Interviewer: The target is a fibulin C-terminal Ig-like domain-containing protein from Panagrolaimus: MKQCYPMDHFCLGNFTKEIIYQFAAIPTIKKVIKPLDVSKIKVHMSIPFSVEYILDRRNQNHFVVEQKENLGIIKLKAPIIGPAVEIIRLHINTKSRTQTLLAHNVAFIEVHVSRFAF

The starting binder is a nanobody: QVQLVESGGGLVQAGGSLRLACIASGRISSRYAMAWFRQAPGKEREFVAAISWSGGSTYYGESVKGRFTISRDNAKNTVYLQMNRLKPEDTAVYFCAALLGLSSGNIIIEIGGFWGQGTQVTVSS

Co-folded model of the target and the binder:
Amino acid sequence: MKQCYPMDHFCLGNFTKEIIYQFAAIPTIKKVIKPLDVSKIKVHMSIPFSVEYILDRRNQNHFVVEQKENLGIIKLKAPIIGPAVEIIRLHINTKSRTQTLLAHNVAFIEVHVSRFAF
Amino acid sequence: QVQLVESGGGLVQAGGSLRLACIASGRISSRYAMAWFRQAPGKEREFVAAISWSGGSTYYGESVKGRFTISRDNAKNTVYLQMNRLKPEDTAVYFCAALLGLSSGNIIIEIGGFWGQGTQVTVSS
């Protein structure tokens, strides 16, 4: 296993990075009273870990990520009027019990918003 | 649309073995990893094992490590789960999945993909 100096964030960040792709489809929702589930992400490892889900700033106007233990739920919190395509960029940081970064992954979720309202 | 069909489940005595198979009905992109999950009544779905597209990387849940082996036969479009030294706590419905989110190393990211209908495994004491 390649060793990085503890303070070398560039080395650690490049060690296990991967791009992950998913597609989702939702109808136009004209009024968002309660955040609505768009996608769910769960990290699995063979050793004890914690996970941090960080929604890219550009996505925070319309989306929020809620977390329960290792489960991340991306939700729509504001209206998006279709037809539209929104690209969600989600950072997934997996850490050891001592908070050492074990992996940094980026998930791209392509959300297709239909013109037809629900 | 690709469908995943599990087989090989059944009733087995503790200490016994079973071999599950998961057959895909069509072509699965090399972007997917294949995985097994299980769900016991009243519990959340639990990760069991995963294998990369190439078959070069395998991953196991802590509770099954050393007892279960995942493998694949790309010519038959089939993924296998060999389950040895079965325990009553292995009783569950076992699901095959094709997941988009396989990361390198020991990390499996469950995001998107196709799921089978499940096959029941019951381990009697």

Where do they meet?

Designer: Mostly along the target's strands. Numbering each chain sequentially, without an antibody scheme, the binder's CDR3 residues I108 and E110 form backbone hydrogen bonds with target H44 and K42. Binder I107, I109 and I111 pack alongside, while framework F37 and F47 meet target H44. All structures and effects here are model predictions, untested by experiment.

Interviewer: The first round is I107V+G112L. Binder I107 rests against target M45 and T94, and G112 grazes target Q22. What is the consequence for binding?

Designer: Greatly reduced predicted binding, with no reliable pose. Valine may fill less space, or leucine may crowd a spot suited to glycine. The start remains the running best.

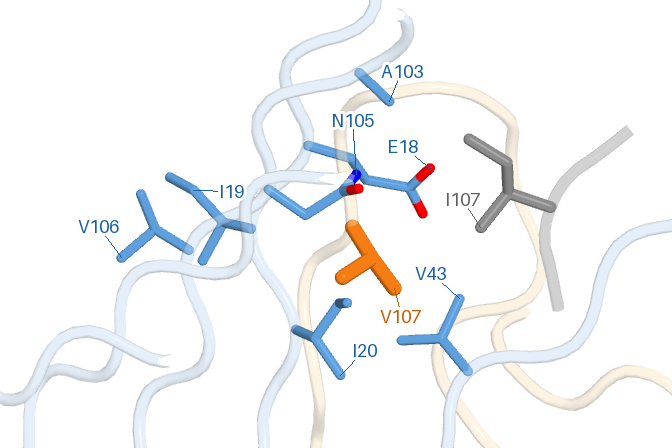
I107V overlaid on the earlier pose, with the old side chain gray, the new one orange, and target residues including I20, V43 and N105 blue. The close-ups each come from a single predicted structure, whose polar contacts are dashed; the description keeps to bonds found in a majority of the models.

Interviewer: Binder N106 brushes target H44, M45 and S46, while E110 lies against target K42 and hydrogen-bonds to H44. True or false: N106L+E110Y would favor binding.

Designer: False; it is predicted to disfavor binding strongly. No clear pose emerges, perhaps because tyrosine cannot replace glutamate's polar interactions, though N106L may contribute.

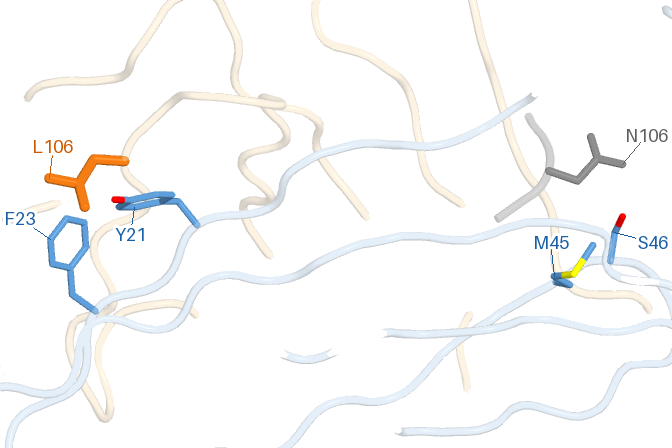
N106L overlaid on the earlier pose, with target Y21, F23, M45 and S46.

Interviewer: Binder S104 skims target T16 and E18, and I108 holds target H44 through the backbone. Does S104P+I108L improve recognition?

Designer: Yes, predicted recognition improves, making this the running best. L108 keeps the backbone bond and adds packing against target H44, while P104 makes only glancing contacts. Leucine's shape may suit the histidine ring, or proline may steady the loop.

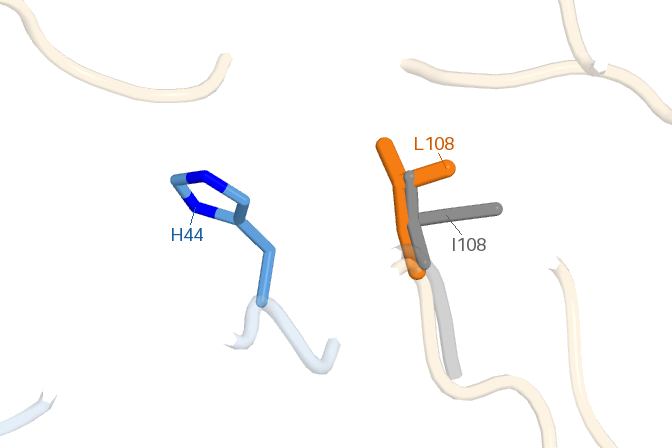
I108L beside target H44.

Interviewer: Does L108G+E110V, replacing the residues paired with target H44 and K42, strengthen binding?

Designer: No, modelled binding gets much weaker, and the pose becomes uncertain. Both replacements could still form backbone bonds, which suggests that the side chains matter too.

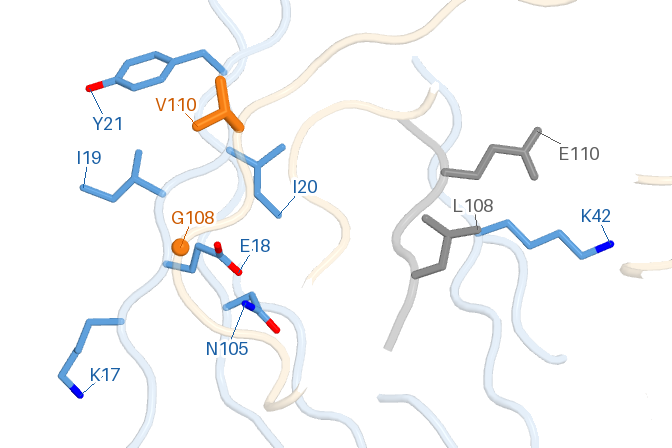
L108G+E110V overlaid on the earlier pose, with target residues including I20, K42 and N105.

Interviewer: Binder L100 now leans on target I20, and G113 has no lasting contact. How would you summarise L100P+G113A?

Designer: Sharply reduced binding is expected, without a dependable pose. Both mutations restrict the backbone, so either could distort CDR3.

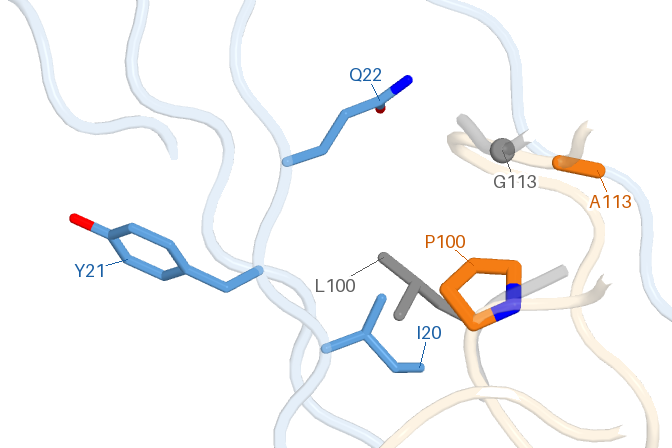
L100P+G113A with target I20, Y21 and Q22.

Interviewer: True or false: L108Y, changing only the leucine against target H44, would favor binding.

Designer: False; computed binding is far worse, and the binder cannot be placed reliably. Tyrosine's ring or its hydroxyl may fit poorly here.

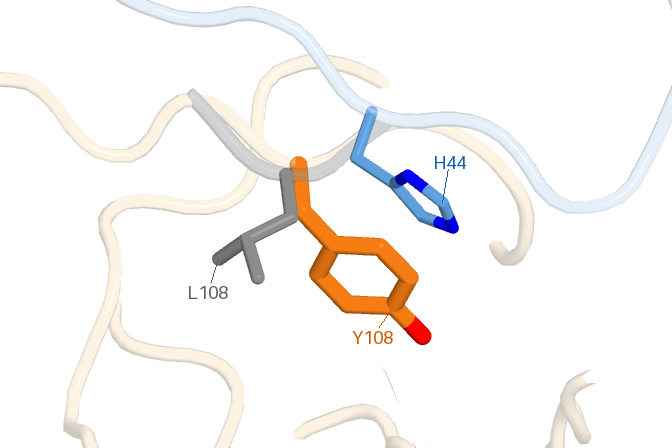
L108Y beside target H44.

Interviewer: Binder L100 contacts target I20, while P104 lightly touches target T16, E18, L102 and A103. Does L100T+P104I improve recognition?

Designer: No, predicted recognition worsens greatly, leaving no convincing pose. Both new side chains branch close to the backbone, and either might disturb the loop's shape.

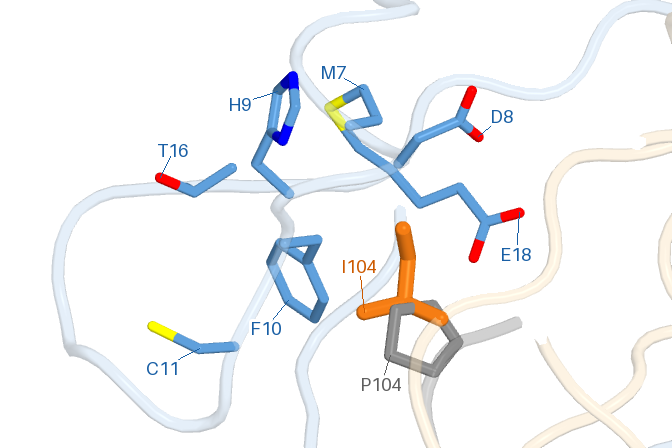
P104I with target residues including F10, T16 and E18.

Interviewer: Binder S103 hydrogen-bonds to target N105, and L108 sits against target H44. Does S103D+L108F strengthen binding?

Designer: No, predicted binding stays about the same, so neither is kept. F108 preserves leucine's contacts and binder L99 also reaches target H44, but D103 loses the hydrogen bond. Gains and losses may cancel. Since phenylalanine fits here, tyrosine's problem may be its hydroxyl.

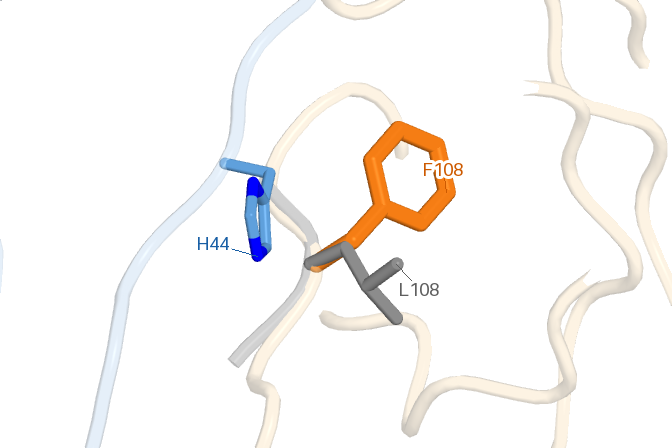
L108F beside target H44.

Interviewer: What follows from L108Y+E110I, again at the partners of target H44 and K42?

Designer: Much weaker modelled binding, with no trustworthy pose. L108Y does that alone, so this says little about isoleucine.

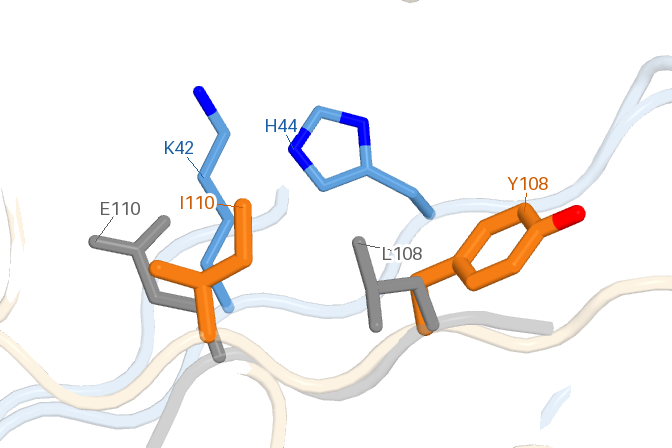
L108Y+E110I with target K42 and H44.

Interviewer: Binder I111 nestles against target Q22, I41 and I109. True or false: I111M would favor binding.

Designer: False; binding is predicted to be essentially unaffected, and isoleucine stays. Methionine also reaches target I20 and A107, but the cost of ordering its flexible chain may offset that.

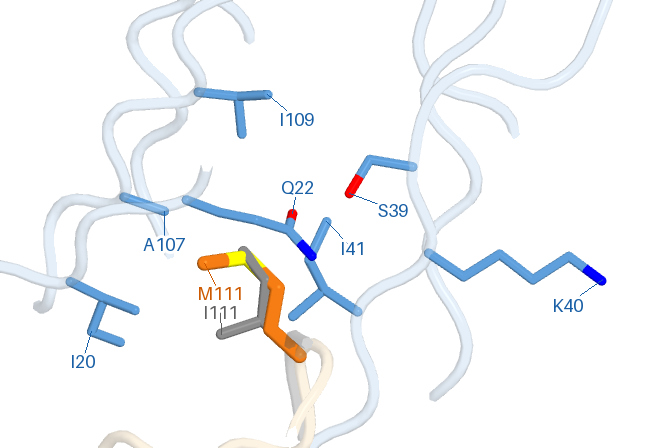
I111M with target residues including I20, Q22, I41 and I109.

Interviewer: Binder L100 rests on target I20, and binder L102 just reaches target E18. Does L100N+L102V improve recognition?

Designer: Yes, computed recognition improves, and both join the running best. N100 still meets target I20, while V102 settles against target I20 and N105. The shorter valine may seat more snugly, although this pair cannot separate the two effects.

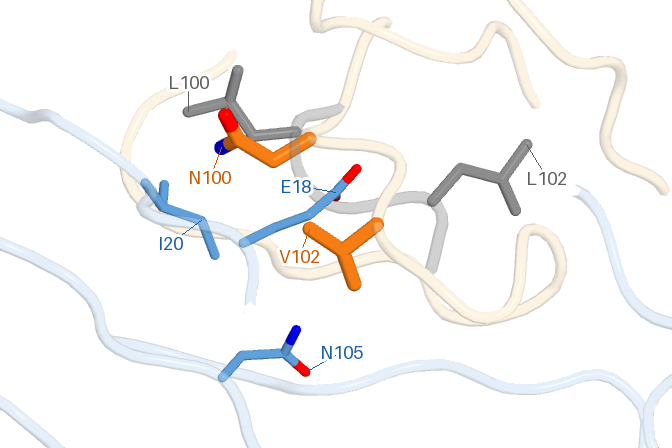
L100N+L102V with target E18, I20 and N105, the old binder overlaid on the new pose.

Interviewer: In CDR1, R31 hydrogen-bonds to the backbone of target Y21, while G55 in CDR2 has no stable contact. Does R31T+G55D strengthen binding?

Designer: No, predicted binding gets weaker. That bond disappears and the pose shifts: binder F47 moves from target S46 to H44, and target N105 trades packing with binder V102 for a hydrogen bond with S103. The new seating may be poorer.

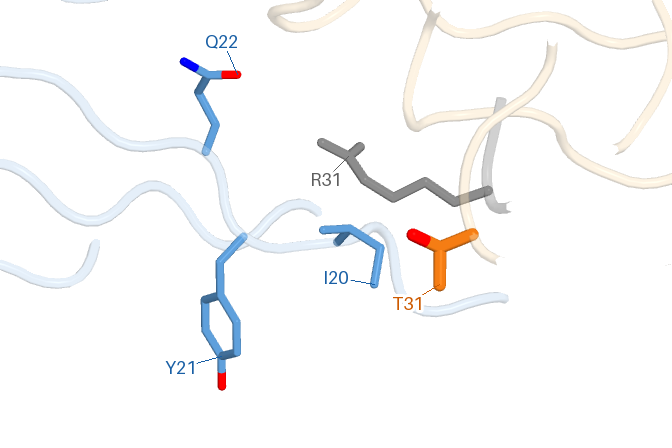
R31T with target I20, Y21 and Q22.

Interviewer: Binder V102 meets target I20 and N105, and I111 meets target Q22, I41 and I109. Summarise the effect of V102L+I111F.

Designer: Greatly reduced binding is predicted. Binder L102 only grazes target E18, although F111 adds contacts with target I20 and A107. Losing valine's fit may be costly, or the rigid ring may strain the packing.

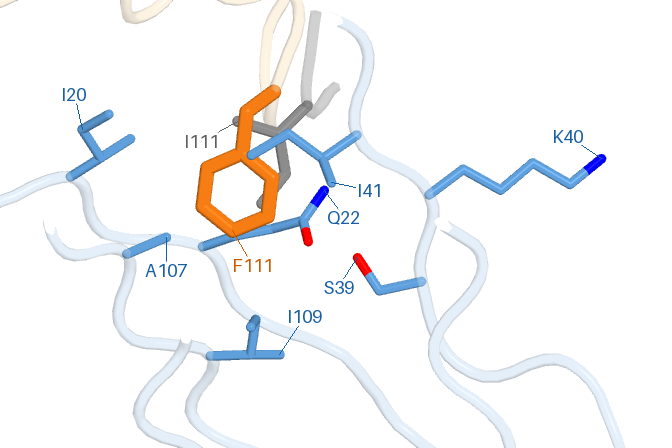
I111F with target residues including I20, Q22, I41 and A107.

Interviewer: Binder P104 now only brushes target L102 and A103. True or false: P104L would favor binding.

Designer: True in the predictions, and it becomes the running best. L104 has no steady target contact, but binder L108 regains packing against target H44, while R31 loses its hydrogen bond. The benefit is probably indirect, perhaps from a freer loop.

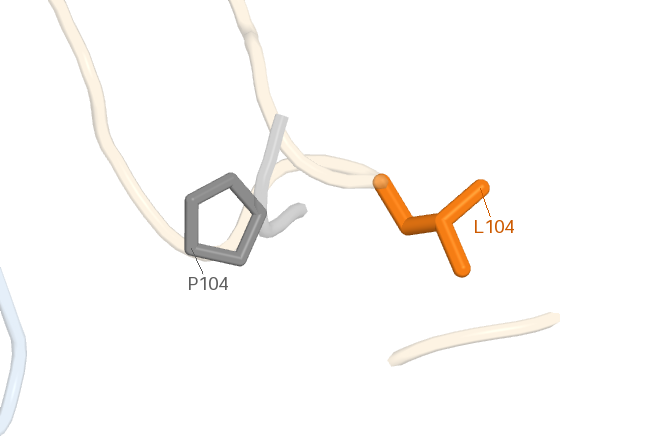
P104L, with the old binder overlaid on the new pose.

Interviewer: Binder S103 now has no persistent contact. Does S103P improve recognition?

Designer: No, modelled recognition worsens greatly. P103 gains no contact, while binder V102 loses its packing with target N105, and F47 with target S46. Proline may bend the loop away from a useful shape.

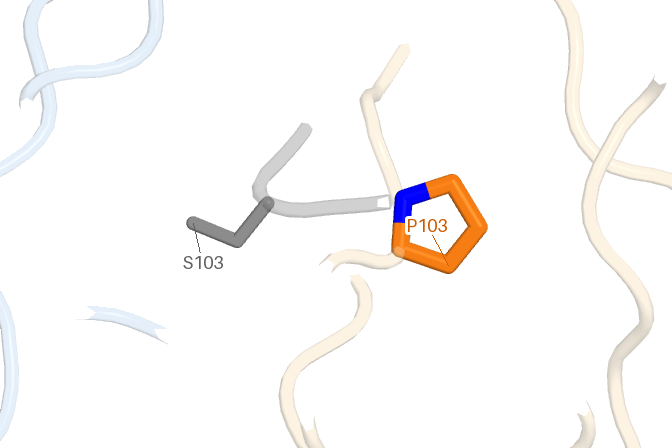
S103P, with the old binder overlaid on the new pose.

Interviewer: Binder E110 still lies along target K42 and hydrogen-bonds to H44. Does E110Q strengthen binding?

Designer: No, expected binding gets far weaker, with no settled pose. Glutamine is similar in size but neutral, suggesting that negative charge matters beside this lysine and histidine. That also fits the losses in pairs carrying tyrosine, valine or isoleucine here.

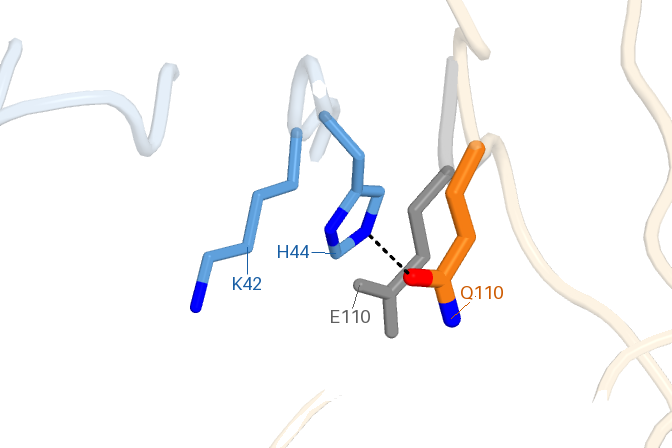
E110Q with target K42 and H44.

Interviewer: Y32 in CDR1 makes no consistent target contact. What is the consequence of Y32S?

Designer: Greatly reduced predicted binding and an uncertain pose. The contacts do not explain this; tyrosine might support the binder's own loops.

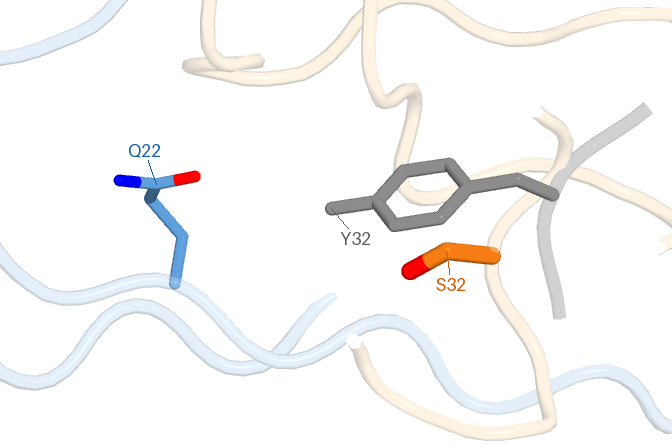
Y32S with target Q22.

Interviewer: Which design comes out best overall?

Designer: The one carrying L100N+L102V+S104L+I108L, predicted to bind far better than the start, with a confidently modelled interface: QVQLVESGGGLVQAGGSLRLACIASGRISSRYAMAWFRQAPGKEREFVAAISWSGGSTYYGESVKGRFTISRDNAKNTVYLQMNRLKPEDTAVYFCAALNGVSLGNILIEIGGFWGQGTQVTVSS

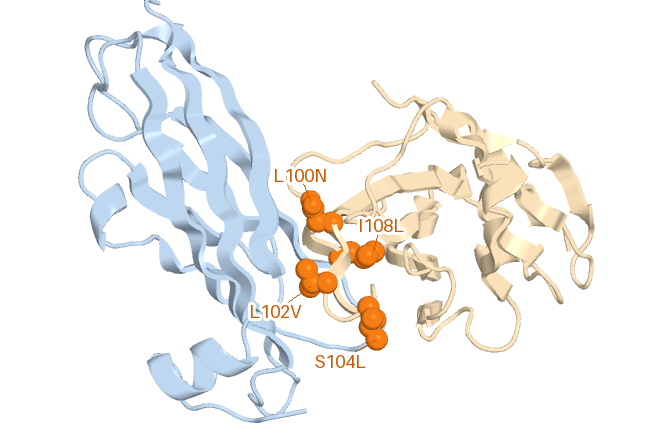
The final complex, with the target pale blue, the binder pale orange and side chains that differ from the start as orange spheres.

Interviewer: So what does this target want from a binder?

Designer: The predictions favor a CDR3 that pairs its backbone with target K42 and H44, using glutamate at binder position 110 and leucine at 108. Hydrophobic side chains surround that pairing: binder I107 against target M45 and T94, binder I109 against target I20, I92 and N105, and binder I111, or methionine, against target Q22, I41 and I109. Framework F37 and F47 cover target H44 and S46.

Earlier in the loop, they favor N100 together with V102, and leucine over proline at 104. They argue against neutralising binder E110, putting tyrosine at 108 or proline at 103, and shrinking Y32 to serine, even though those last two positions make no steady contact with the target.